# Reading a minibinder interface on a PrcB C-terminal domain-containing protein

The target is a PrcB C-terminal domain-containing protein from an unclassified Microbacterium. The surface covered by the binder is mixed: greasy and aromatic patches lie beside exposed backbone and a few charged side chains. The binder is a 75-residue minibinder that meets this surface with three helices and a loop. The structures and the outcomes here are all computed: each effect is a structure prediction model's judgement of the interface, and no experiment has confirmed it.

Target sequence: MPFGEAYTFEDIGEAGGPAWKVTIDQPRDMSAEILAAAVEKYGDDESYLAPSRPEAGTTFVGYTGTLERLLDTPMAPGYDLELAVVGSDGNTYNAIAFGVGGPEENIVNIAEMYAPATARFSDVQVVPEGVTAGQVLVTMRNTGERIYFGTPPAS

Starting design, the first baseline: SRANGLTLEEIRKIFKKLIDEIEDEEELSRKFLEELEKLAKSHDAFRRWFFETKDRKLTRNDAKRGLIFIEEVLQ

At the center of the target's site is F98, in a loop. The binder's F32, W49, T53, L58 and D62 all pack against it. To one side lie the target's Y79, V108, N109 and R141, met by binder helix 3, which carries R47, R48, W49, F51 and E52. To the other side lie K41, Y42, Y48, P51 and E55, met mostly by binder helix 4. Each variant below changes one or two binder residues in the current baseline. Try to guess each result before reading on.

1. What happens if R48→L on helix 3 is combined with E72→I on helix 4? The variant is predicted to impair binding severely, and the baseline stays. In the baseline, R48 packs on the target's Y79 and V108 and its side chain hydrogen-bonds to the backbone of V108 and N109, while E72 forms a salt bridge with the target's K41 and a hydrogen bond to Y42. The model cannot place the variant reliably. Both new side chains are greasy and can make neither kind of polar contact, a likely reason, though the two losses cannot be separated.

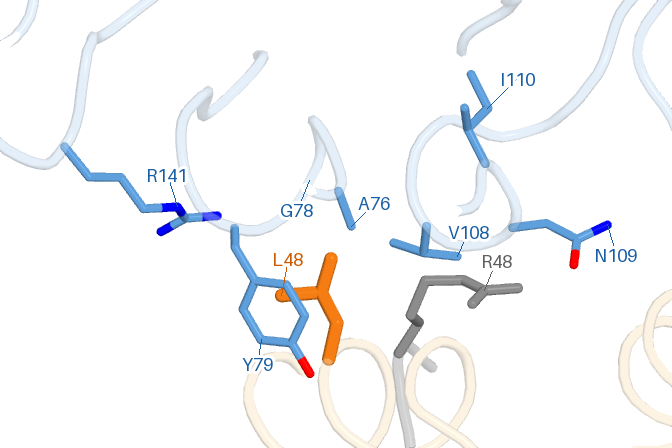
Close-up of R48→L, with the old side chain in gray, the new one in orange and target residues, including Y79, V108 and N109, in blue. These views use one predicted model apiece and draw its polar contacts as dashes; the description keeps to bonds found in a majority of the models.

2. Can helix 3 manage with R48→G + F51→Y? This pair is also predicted to impair binding severely, so the baseline is unchanged. F51 packs on the target's Y79 and R141, next to the area R48 covers. Glycine has no side chain to replace the arginine's contacts, which may explain much of the damage. Tyrosine keeps the aromatic ring and adds a hydroxyl, but its own effect is hidden here, since the variant has no dependable predicted pose.

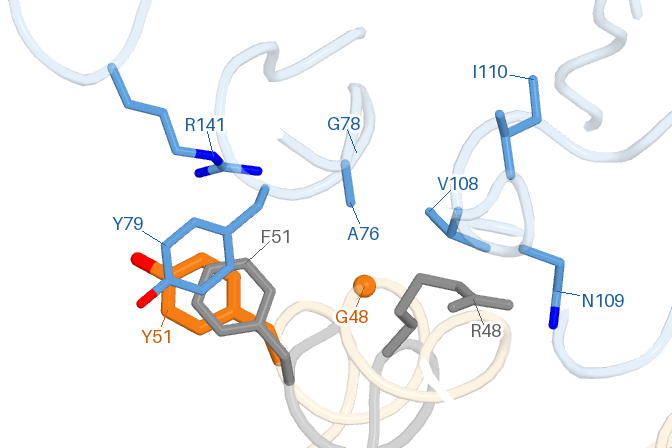
Close-up of R48→G + F51→Y, with target residues Y79, V108, N109 and R141 among those drawn.

3. Would a different polar residue serve at the first position, and a positive one at the other: R48→H + E72→K? Binding is predicted to be severely impaired, and the variant is dropped. Its placement against the target is too uncertain to read new contacts. Lysine at 72 would put a positive charge where the baseline's glutamate pairs with the target's positive K41, so repulsion is a reasonable suspicion. How much the histidine adds is unknown.

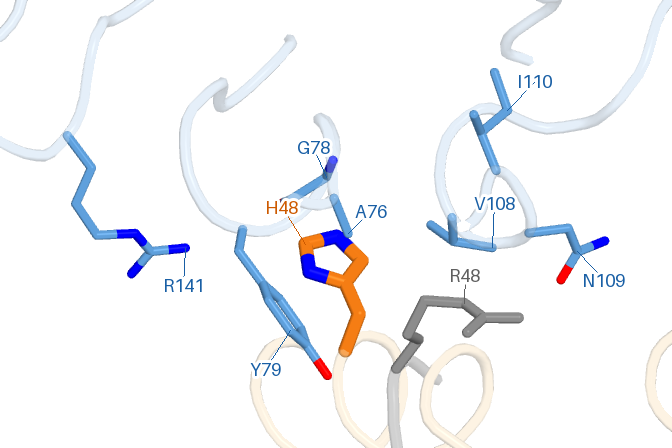
Close-up of R48→H, with target residues Y79, V108 and N109 among those drawn.

4. What if F32→N on helix 2 is paired with K64→M on helix 4? The prediction is a severe impairment of binding, and the baseline remains. F32 packs on the target's F98, and K64 packs on the target's P51. Asparagine is smaller and polar, so it probably makes a poor partner for F98. The model finds no trustworthy pose, and the methionine's share of the result stays open.

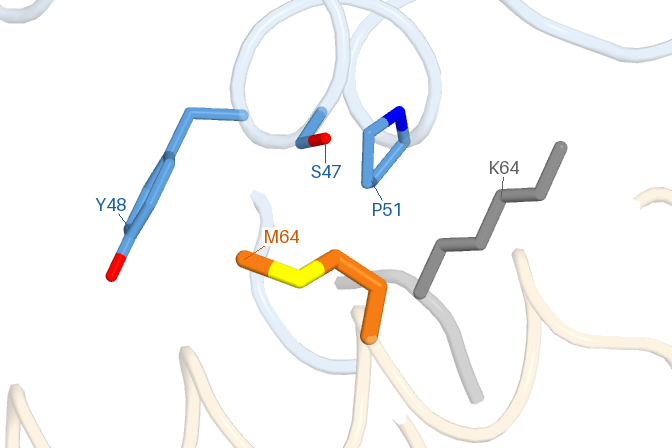
Close-up of K64→M, with target residues S47, Y48 and P51 drawn.

5. Is there room for a bigger side chain in the loop between helices 3 and 4, as in T59→H? This single mutation is predicted to impair binding severely, and it is not kept. T59 hydrogen-bonds to the target's E55. Histidine can also form hydrogen bonds, but it is bulkier and carries a ring, so size may be the problem. With no reliable pose, the contacts cannot settle it.

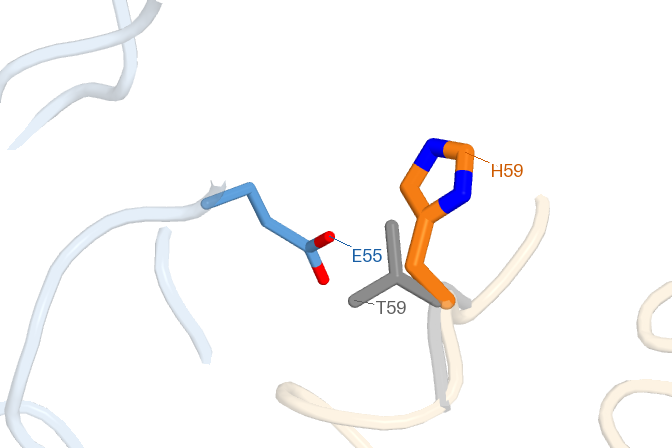
Close-up of T59→H, laid onto the earlier design's pose, with target residue E55 drawn.

6. How does helix 4 respond to D62→M + R65→K? The pair is predicted to impair binding severely, leaving the baseline as it was. D62 packs on the target's F98. R65 does more: its side chain hydrogen-bonds to the backbone of P51 and F98, and it packs on P51, G99 and V100. Lysine keeps the positive charge but has fewer groups for hydrogen bonding, which may matter here. The variant's pose is unreliable, and neither mutation can be blamed alone.

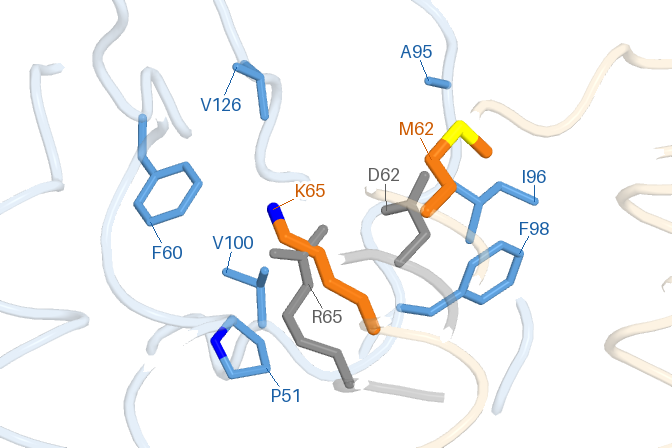
Close-up of D62→M + R65→K, with target residues P51, I96, F98 and V100 among those drawn.

7. Do two large aromatic residues help near the end of helix 4, in I68→W + E72→Y? Binding is predicted to be severely impaired, and the baseline holds. I68 packs on the target's Y48, and E72 is the residue paired with the target's K41. Tyrosine has no negative charge to offer that lysine, which could explain part of the loss. Whether tryptophan fits against Y48 is unclear, because the model does not settle on a pose.

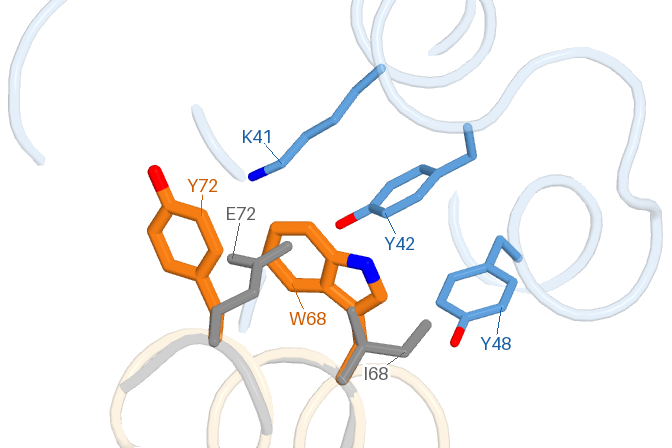
Close-up of I68→W + E72→Y, laid onto the earlier design's pose, with target residues K41, Y42 and Y48 drawn.

8. What if the charge at 48 is kept, with R48→K + K64→N? The variant is still predicted to impair binding severely, and it is set aside. This time the contacts can be read. K48 packs on the target's Y79, V108 and N109, and N64 still packs on P51. What disappears is the pair of hydrogen bonds from R48 to the backbone of V108 and N109. Their loss is a plausible cause, but it may not account for so large a drop, especially as W49 and R56 gain packing on G99 and I96.

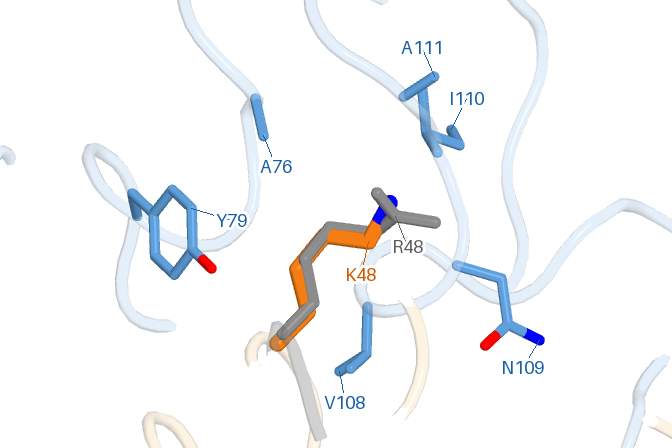
Close-up of R48→K, with target residues Y79, V108 and N109 among those drawn.

9. How much depends on the charge at 72 if only E72→Q is made? Binding is predicted to be severely impaired, so glutamate stays in the baseline. Glutamine is close to glutamate in size and can still hydrogen-bond, but it is neutral and cannot form a salt bridge with the target's K41. The lost charge is therefore the likeliest reason, although the variant's own contacts cannot be read with confidence.

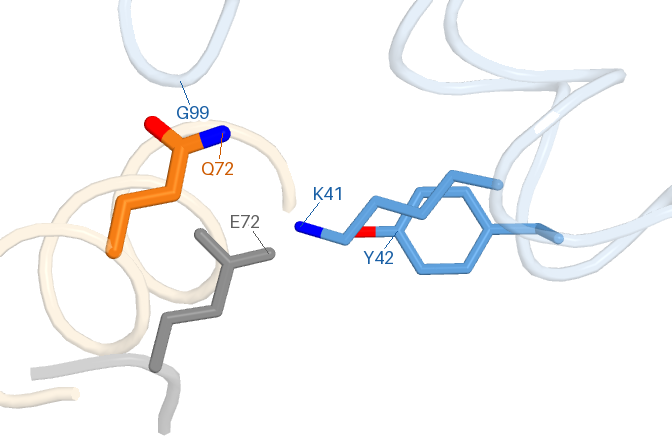
Close-up of E72→Q, with target residues K41, Y42 and G99 drawn.

10. Does helix 3 need its aromatic residue at 51, or will F51→S do? The mutation is predicted to impair binding severely, and it is rejected. F51 lies over the target's Y79 and R141. Serine is small and polar, and it probably leaves much of that surface uncovered. The model gives no dependable placement for the variant.

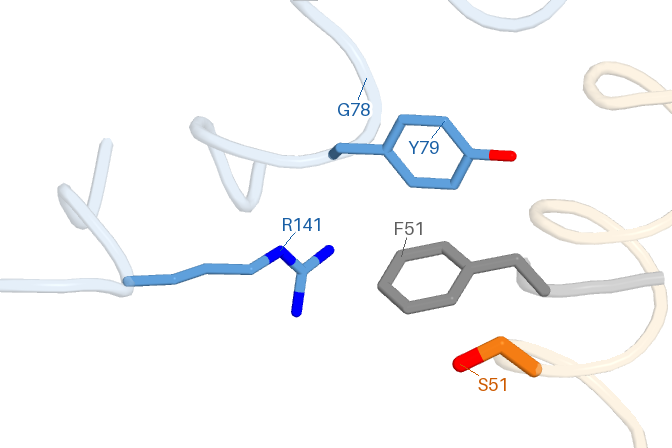
Close-up of F51→S, with target residues G78, Y79 and R141 drawn.

11. Can a flexible greasy side chain replace the ring on helix 2, as in F32→M? This one is predicted to impair binding severely too, and phenylalanine remains. Methionine is hydrophobic, so greasiness alone seems not to be enough at this spot. The aromatic ring facing the target's F98 may be what counts, although the predicted pose is too uncertain to show what M32 does.

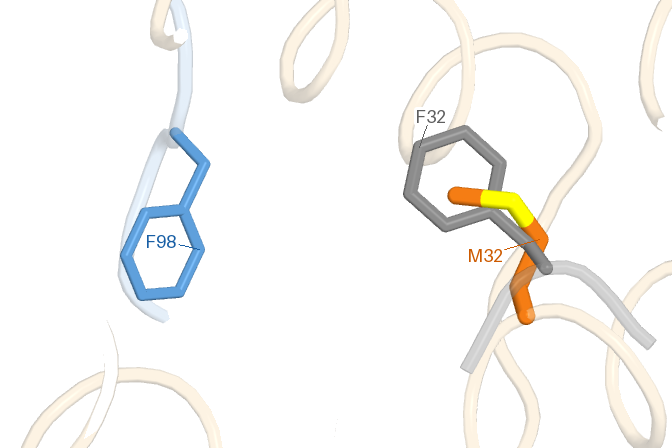
Close-up of F32→M, with target residue F98 drawn.

12. What does the loop lose with L58→G? Binding is predicted to be severely impaired, and the baseline is kept. L58 packs on the target's F98. Glycine removes the whole side chain and usually makes a loop more flexible, and either effect could contribute. The model cannot position this variant with confidence.

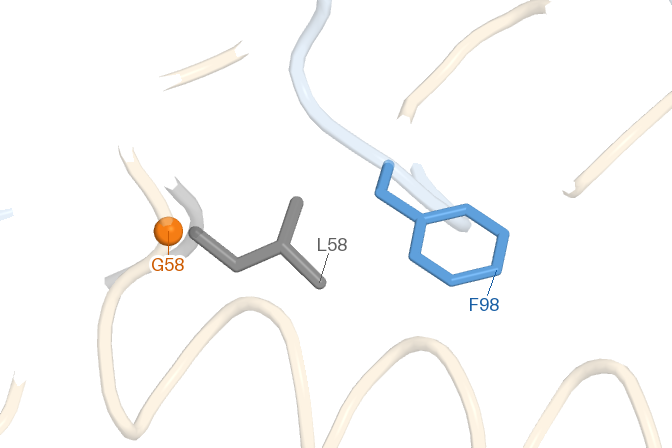
Close-up of L58→G, laid onto the earlier design's pose, with target residue F98 drawn.

13. What if the charge at 72 stays but the side chain is shortened, in K41→E + E72→D? This variant is predicted to leave binding about the same, so it is not carried forward. The binder's own K41, on helix 2, has no steady contact with the target before or after its mutation. D72 keeps both the salt bridge with the target's K41 and the hydrogen bond to Y42. Keeping the negative charge fits the unchanged result.

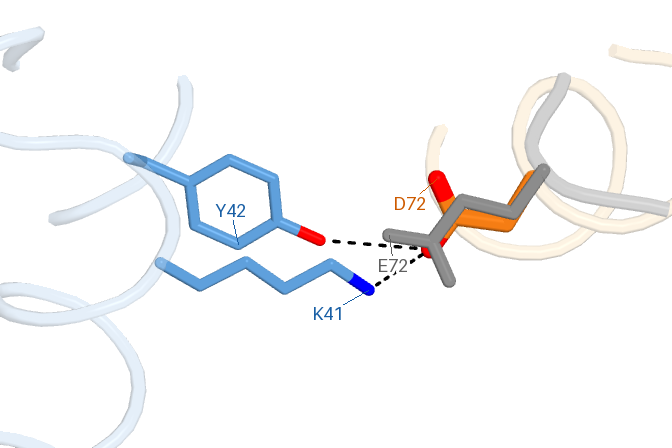
Close-up of E72→D, with target residues K41 and Y42 drawn.

14. What follows from adding an aromatic residue on helix 2 while removing one from helix 3, in L36→F + W49→Q? The variant is predicted to improve binding clearly, and both mutations enter the baseline. L36 has only marginal contact with the target's F98, whereas F36 packs against it. W49 covers I96, F98, N106, V108 and N109 and hydrogen-bonds to N109; Q49 packs on F98 alone. R48 also shifts, losing its hydrogen bonds to the backbone of V108 and N109 and packing on A76 and I110. The added ring against F98 may help, but the contacts do not show how the two mutations share the gain.

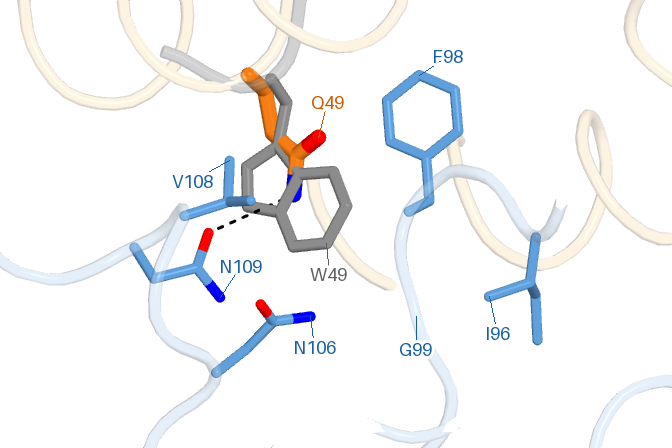
Close-up of W49→Q, with target residues I96, F98, V108 and N109 among those drawn.

15. In this new baseline, can helix 3 take R48→T + F51→W? Binding is predicted to stay about the same, so the baseline does not change. R48 now packs on the target's A76, Y79, I110 and A111; T48 packs on G78 and V108 instead. W51 still packs on Y79 and R141, as F51 does, in keeping with one aromatic residue replacing another. Any opposing effects of the two mutations would be hidden.

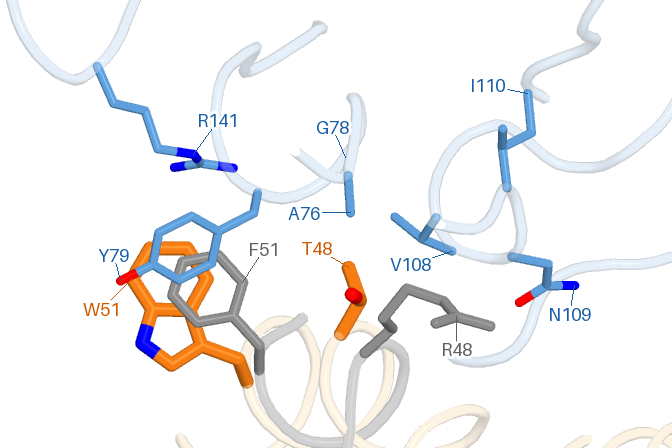
Close-up of R48→T + F51→W, with target residues G78, Y79, V108 and R141 among those drawn.

16. Is the charge at 52 on helix 3 worth keeping, or can E52→M replace it? The single mutation is predicted to improve binding clearly, and it joins the baseline. E52 packs on the target's V108 and forms a salt bridge with R141. M52 gives up the salt bridge and keeps the packing. A greasy side chain suits greasy V108, which may outweigh the lost charge pair. Nearby, Q49 gains packing on V108 and I68 on P51.

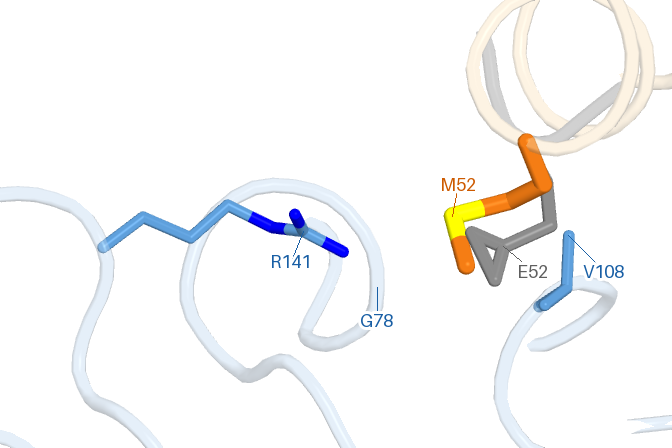
Close-up of E52→M, with target residues G78, V108 and R141 drawn.

The best design overall is the starting sequence with L36→F, W49→Q and E52→M, and it is predicted to bind far better than the start.

Final design: SRANGLTLEEIRKIFKKLIDEIEDEEELSRKFLEEFEKLAKSHDAFRRQFFMTKDRKLTRNDAKRGLIFIEEVLQ

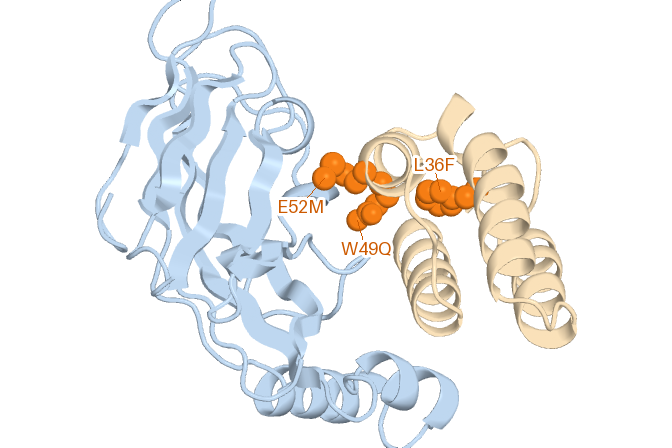
The whole final complex, with the target in pale blue, the binder in pale orange and the side chains that differ from the start as orange spheres.

What does this target want from a binder? The predictions favor aromatic and greasy side chains around the target's F98: phenylalanine at 32, where methionine alone fails, and leucine at 58, where glycine fails. Phenylalanine at 36 arrives together with glutamine at 49, so the pair is favored, not either one by itself. At 51, an aromatic residue looks right for the target's Y79 and R141: serine fails, while tryptophan is tolerated alongside R48→T.

At 72, keep a negative charge for the target's K41. Aspartate is tolerated, and every uncharged or positive replacement tried does badly, glutamine even on its own. At 52, methionine over V108 is favored above a salt bridge with R141, so not every charge pair is worth protecting.

Position 48 depends on its surroundings. Replacing arginine goes badly in the starting design, always with a second mutation present, yet threonine is tolerated beside W51 in the later baseline. In the loop, keep threonine at 59 and avoid histidine. On helix 4, keeping D62, K64, R65 and I68 is the cautious choice, since their replacements were tried only in pairs and their separate effects remain unknown.